The target is abscisic acid receptor PYL11 from Arabidopsis thaliana.

Target sequence: METSQKYHTCGSTLVQTIDAPLSLVWSILRRFDNPQAYKQFVKTCNLSSGDGGEGSVREVTVVSGLPAEFSRERLDELDDESHVMMISIIGGDHRLVNYRSKTMAFVAADTEEKTVVVESYVVDVPEGNSEEETTSFADTIVGFNLKSLAKLSERVAHLKL

Starting nanobody, numbered sequentially: QWQLVESGGGLVQAGGSLRLSCTASGRTLSNALVGWYRQTAGNEREWVAYIAPDGDTAYADSVKGRFTISRDNAKNTVYLQMNSLKPEDTAVYYCAALDLGNNGGRIRLSDISWGQGTPVTVSS

Modelled complex:
Amino acid sequence: METSQKYHTCGSTLVQTIDAPLSLVWSILRRFDNPQAYKQFVKTCNLSSGDGGEGSVREVTVVSGLPAEFSRERLDELDDESHVMMISIIGGDHRLVNYRSKTMAFVAADTEEKTVVVESYVVDVPEGNSEEETTSFADTIVGFNLKSLAKLSERVAHLKL
Amino acid sequence: QWQLVESGGGLVQAGGSLRLSCTASGRTLSNALVGWYRQTAGNEREWVAYIAPDGDTAYADSVKGRFTISRDNAKNTVYLQMNSLKPEDTAVYYCAALDLGNNGGRIRLSDISWGQGTPVTVSS
């Protein structure tokens, strides 16, 4: 249920170093239509609008055992030149109100063989909701997703016969 | 899925050049992440270069500035241009292809297609 209560905005920034090249990491990260490639809590993903580019909307279902069943998300920006992706959560049966994220990927300062991914989010906390519970939940999910992206990317990059 | 065939390997003197090709049959490479790897006897395979579907590339530090990866979708082929070759570039070179979006699911390492390899020997 949407609400127009007074609320304040909080957020966090998470950083993940990945032992894999930027082109590989970005190729996985940028797929708006396939977040389940690395996001372990996503069960299914279907586009309800668009072709996977900017302005597209995805309907995500969530694995059992979480306090949510679905999320509706919009791709606000996808910049393949600067490696920036911005997403808004625009609906769902979770408590994330007006959640927006910006994910950026960079070549690590010392080598093209490593990538740094930085994901920042902001979320509104309506009066009566716990800021600490909101940021703890979001940080946990974002952190887990970034670690999963790193593990997948590193396995692909370091393949053995 | 893909059947990948590498070619262009051989014997070359240090400072020379070779162009490796990875040609696919069965399906297009246009949506694939394609990589080159190399392996010497008794060692683990190391990555050399990647090219993404959108044309982005990356190189291992050991080959940066000397090797160039490129894609020709009309020929369903990915190339590795190797210049200023050194004896330490001696290895068997493999190409690999990975579909990042087809079948709408988790990416599994078993879904990667590999070629049989093409040997490169660089003499001093």

The structures and binding effects described here, however plausible, are computed rather than measured.

## Step 1: L109D

Is the L109D variant predicted to bind more strongly than the starting nanobody, our first template?

Result: No, it is predicted to be weaker, and the template stays. Neither leucine nor aspartate at this CDR3 position gives a reliable complex, so contacts cannot explain the loss.

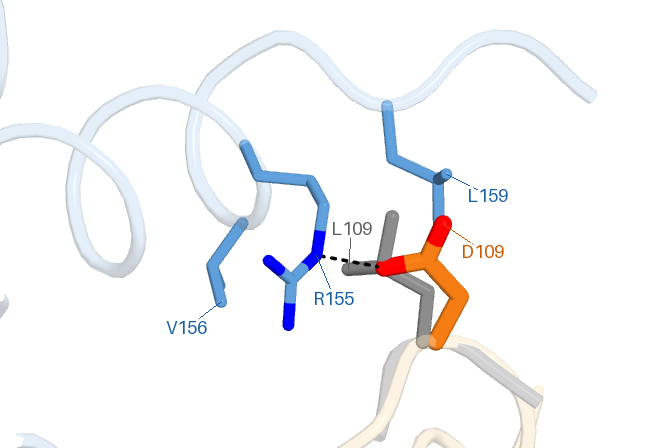
L109D, with the old side chain gray, the new one orange, and target R155, V156 and L159 blue. Each close-up shows one of several predicted models, with close polar atoms joined by dashes; the text goes by what most predictions agree on, which may be fewer bonds.

## Step 2: Y50V/G101D/R106Y

True or false: with Y50V/G101D/R106Y, predicted binding falls below the template's.

Result: False; predicted binding improves, and this becomes the template. The binder now settles into place. In CDR3, D101 forms a salt bridge with target R31, while Y106 rests against target Q36 and hydrogen-bonds to the K43 backbone. In CDR2, V50 grazes target P21 and S23. This step alone cannot credit any single mutation.

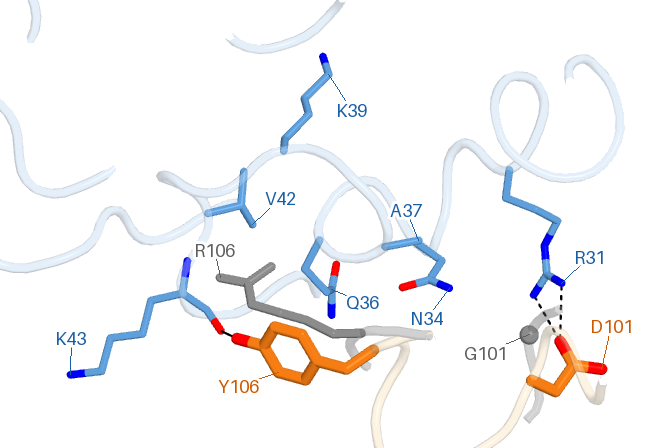
R106Y and G101D with target R31, Q36 and K43.

## Step 3: Y106Q

Which way, if any, does Y106Q move predicted binding?

Result: Neither way appreciably, so the template stays. Glutamine only brushes target Q36 and loses the K43 hydrogen bond. New contacts may compensate: binder R45 meets target L159, and binder G105 makes a backbone hydrogen bond with target A37.

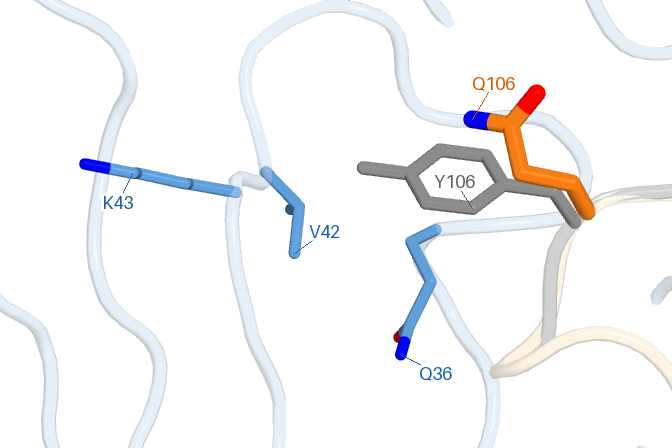
Y106Q with target Q36, V42 and K43.

## Step 4: Y106F

Is the Y106F variant predicted to be a stronger binder?

Result: No, it is probably weaker, and is set aside. Phenylalanine still lies against target Q36 but lacks tyrosine's hydroxyl, and the K43 bond disappears. Glutamine loses that bond without apparent cost, so the site may simply prefer a side chain with a polar group.

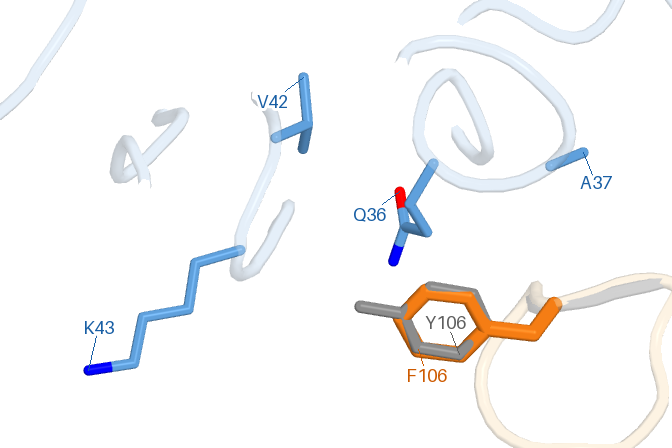
Y106F with target Q36, A37, V42 and K43.

## Step 5: I107L

True or false: with I107L, the nanobody no longer binds as well as the template.

Result: True, it is predicted to bind less well, so I107 stays. Both isomers contact target I28, A37 and L152 from CDR3. This hydrophobic patch may fit isoleucine's branching better, though binder A58 and D61 also lose contacts elsewhere.

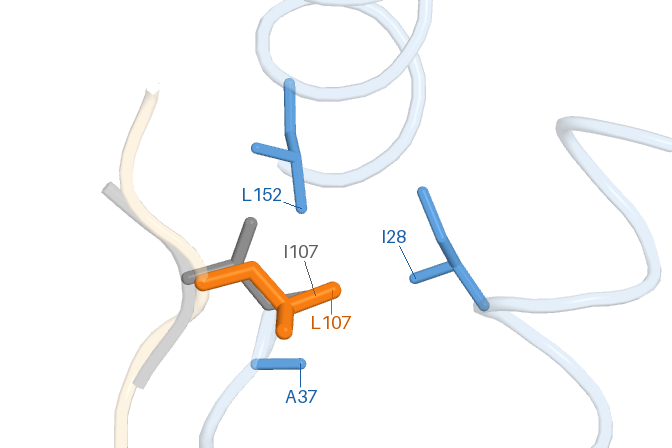
I107L with target I28, A37 and L152.

## Step 6: L109W

In which direction, if any, does L109W shift binding?

Result: Sharply downward in the prediction, so L109 stays. Leucine sits against target R155 and V156, whereas the tryptophan variant finds no dependable placement. The large ring may not fit beside this helix.

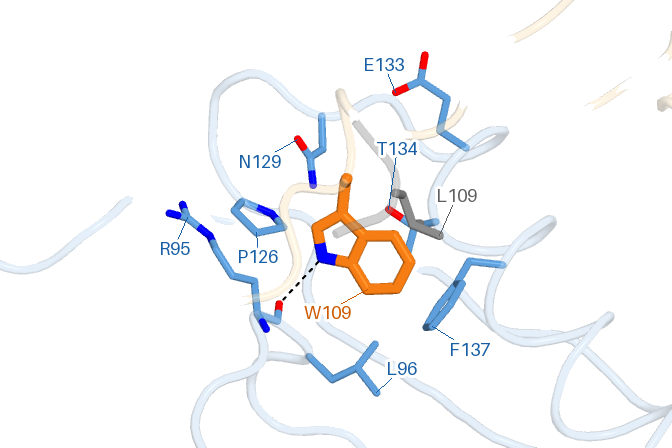
L109W, with the old binder overlaid on the new pose, and target R95, L96 and F137.

## Step 7: L33F/V50L/T57Y

Does L33F/V50L/T57Y make a stronger binder?

Result: No, it is predicted to be weaker and is dropped. The larger side chains add little: CDR1 residue 33 still contacts target L24, and CDR2 residue 57 still skims target S23. Binder L50 presses against target P21, but binder A58 loses that contact. Crowding is plausible, with no single culprit identifiable.

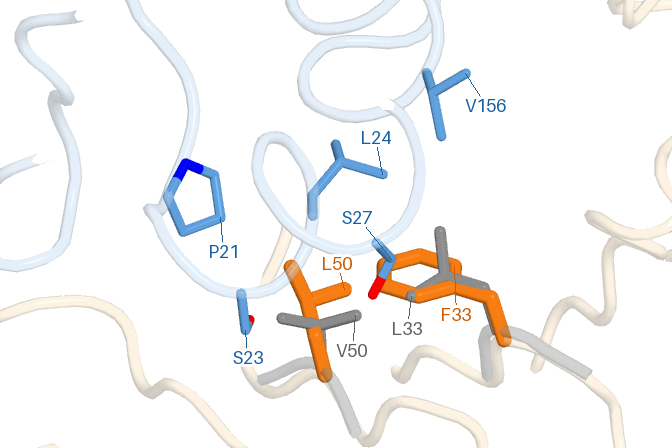
L33F and V50L with target P21, S23 and L24.

## Step 8: V50Y/Y106R/L109D

True or false: V50Y/Y106R/L109D binds less well than the template.

Result: True; predicted binding weakens, and the template stands. The new contacts look attractive: Y50 meets target P21 and L24, R106 hydrogen-bonds to the target backbone around Q40, and D109 forms a salt bridge with target R155. Losing leucine's hydrophobic contact with target V156 may outweigh them, but the mutations are not separated here.

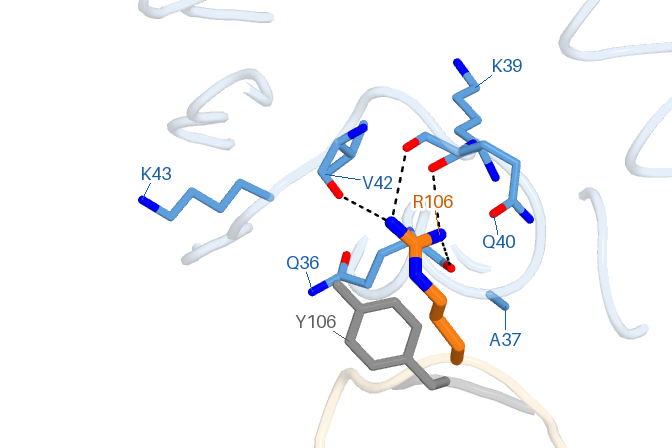
Y106R with target Q36, K39, Q40 and V42.

## Step 9: D54T

For D54T, what is the direction of any change in binding?

Result: Upward: predicted binding improves greatly, giving a new template. In CDR2, D54 sits close to target D80, another negative charge. Neutral threonine likely relieves that repulsion, and it rests against target R30. Binder Y37, A52 and L109 also gain contacts with target A157, S23 and L161, respectively.

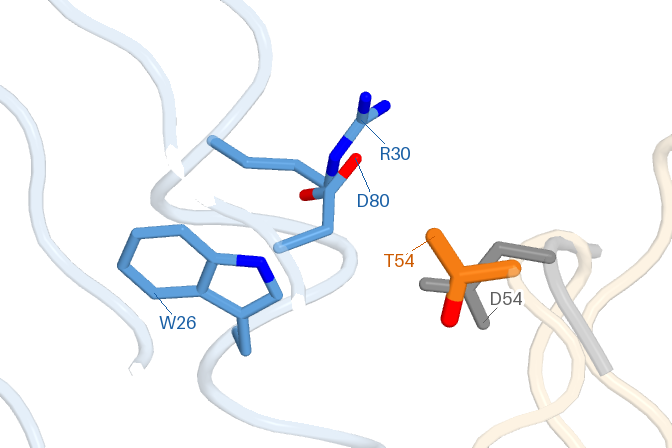
D54T with target W26, R30 and D80.

## Step 10: T57S

Is the T57S variant a stronger binder?

Result: No, it is predicted to be far weaker, so T57 stays. Either residue only grazes target S23, which does not explain so large a loss. Threonine's methyl group may help shape CDR2, since nearby binder A52 loses its own contact with target S23.

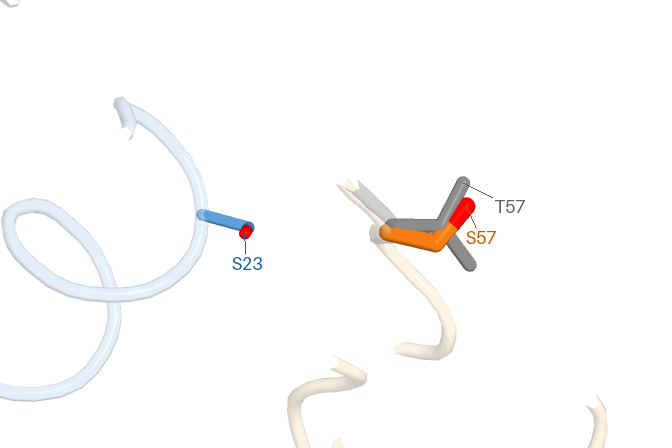
T57S with target S23.

## Step 11: Y106R

True or false: with Y106R, binding falls short of the template's.

Result: False; predicted binding improves, and the original arginine returns to the template. Tyrosine by now only leans on target Q36. Arginine keeps that contact and hydrogen-bonds to the backbone of target Q36 and V42. Its long reach and hydrogen-bond donors plausibly suit exposed carbonyls.

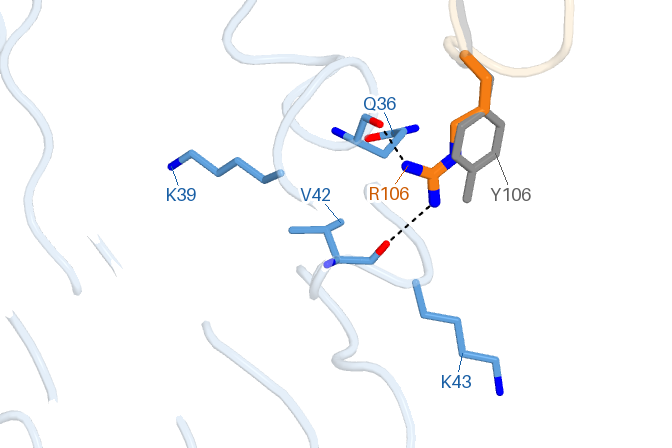
Y106R with target Q36, K39, V42 and K43.

## Step 12: D101G

Which way, if any, does binding move with D101G?

Result: Downward: predicted binding deteriorates, so D101 stays. Glycine hardly reaches target R31, and the salt bridge is gone. This isolates one mutation from step 2 and suggests that the charge pair contributes.

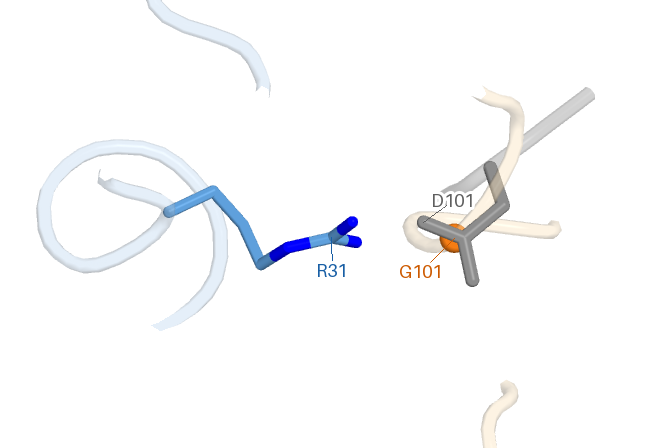
D101G with target R31.

## Step 13: D101G/I107L/L109P

Is D101G/I107L/L109P a stronger binder?

Result: No, it is predicted to be much weaker and is discarded. The salt bridge to target R31 disappears, residue 107 loses target I28, and residue 109 loses target V156 and L161. The first two mutations each hurt alone, so the losses may accumulate.

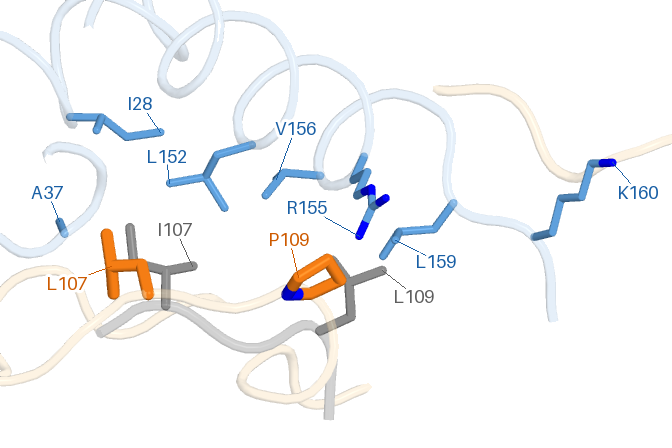
L109P and I107L with target I28, L152, R155 and V156.

## Step 14: Y59N/L100H/R106N

True or false: with Y59N/L100H/R106N, the nanobody no longer binds as well as the template.

Result: True; predicted binding is far poorer, and the template is kept. There, CDR2 Y59 makes a backbone hydrogen bond to target E112, L100 contacts target S27, and R106 bonds to target Q36 and V42. The variant cannot be placed reliably, leaving each mutation's share unknown.

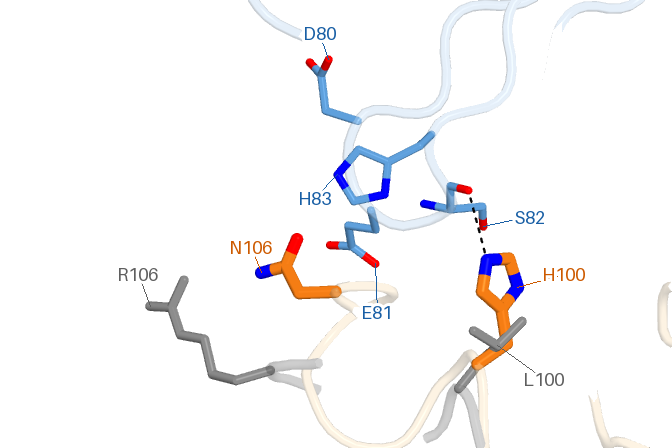
R106N and L100H, with the old binder overlaid on the new pose, and target D80 to H83.

## Step 15: T54S

In which direction, if any, does T54S change binding?

Result: Downward in the prediction, so T54 stays. Serine is also neutral, but without the methyl group it keeps no lasting target contact. Threonine's benefit therefore seems to include touching target R30 as well as removing a charge.

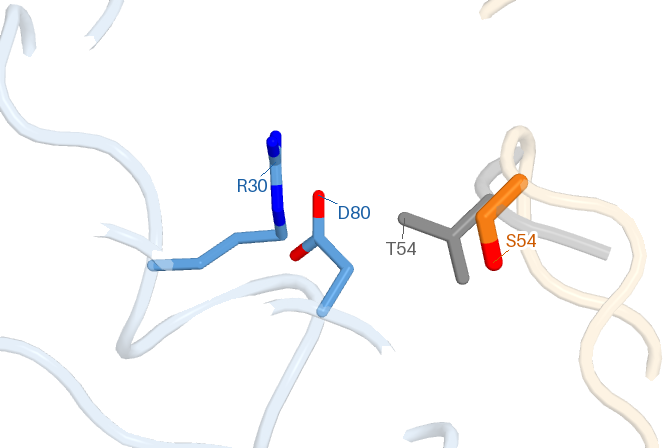
T54S with target R30 and D80.

## Step 16: L109P

Does L109P alone make a stronger binder?

Result: No, predicted binding is far weaker, and L109 stays. Leucine spans target R155, V156, L159 and L161, while proline keeps only R155 and L161. Its shorter reach and constrained backbone may both spoil the fit.

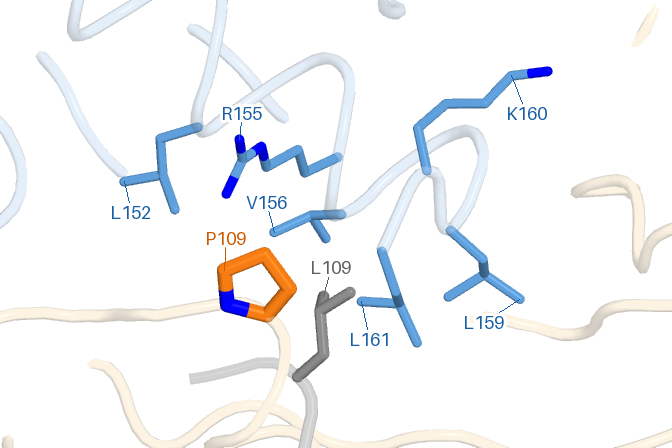
L109P with target R155, V156, L159 and L161.

## Step 17: G104R

True or false: G104R binds less well than the template.

Result: True; predicted binding declines, so G104 stays. Glycine lightly touches target N34 and Q36, whereas arginine hydrogen-bonds to the backbone of target D33 and C45. However, binder I107 loses target I28 and binder L109 loses target L161, suggesting that CDR3 shifts at the expense of hydrophobic packing.

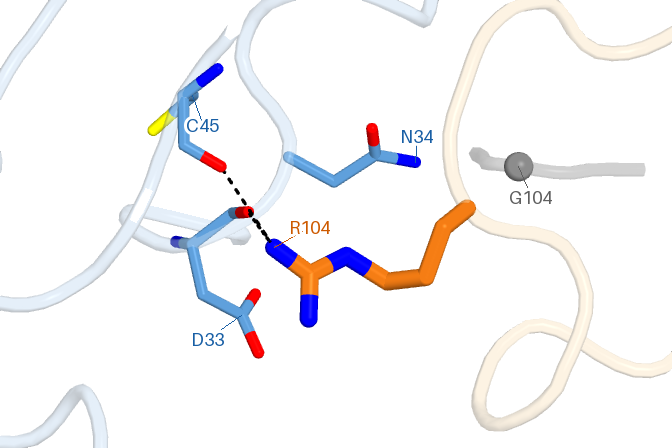
G104R with target D33, N34 and C45.

## Step 18: A52Y/T57N/I107T

For A52Y/T57N/I107T, what is the direction of any change in binding?

Result: Steeply downward in the prediction, and the template stays. No trustworthy complex emerges. Tyrosine may crowd target S23, asparagine may unsettle CDR2, and threonine may be too small and polar for target I28, A37 and L152, but these effects cannot be separated.

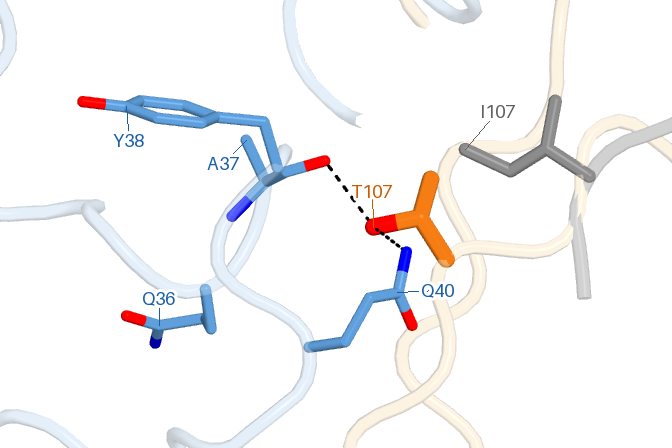
I107T, with the old binder overlaid on the new pose, and target Q36, A37, Y38 and Q40.

## What PYL11 wants from a binder

The best design is the template from step 11. It carries Y50V/D54T/G101D and is predicted to bind far better than the start.

Final sequence: QWQLVESGGGLVQAGGSLRLSCTASGRTLSNALVGWYRQTAGNEREWVAVIAPTGDTAYADSVKGRFTISRDNAKNTVYLQMNSLKPEDTAVYYCAALDLDNNGGRIRLSDISWGQGTPVTVSS

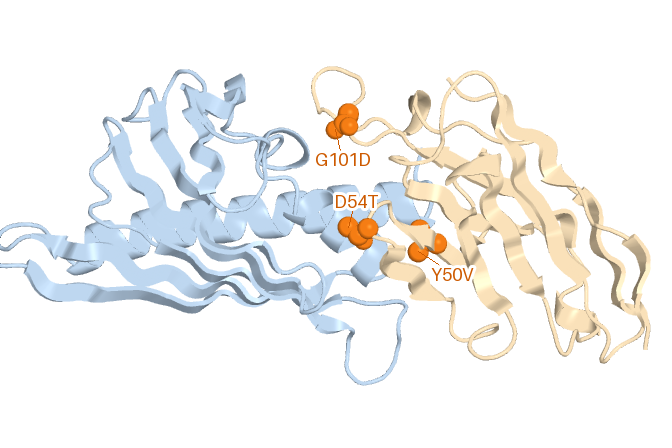
The final complex, with the target pale blue, the binder pale orange, and side chains differing from the start as orange spheres.

The predictions favor a CDR3 with closely fitting aliphatic side chains: I107 against target I28, A37 and L152, and L109 against target R155, V156, L159 and L161. Alongside them, they favor acidic D101 opposite target R31, R106 donating hydrogen bonds to the target backbone, and glycine at 104.

In CDR2, they favor neutral T54 near target R30 and D80, and T57 despite its slight contact. V50 meets target P21, though it is never tested alone. Framework Y37, R45, W47, D61 and K64 extend the modelled interface, but their preferences are untested.

The predictions argue against a negative charge at binder position 54, serine at 54 or 57, leucine at 107, and aspartate, tryptophan or proline at 109. They also caution against gaining polar contacts at the cost of existing hydrophobic packing.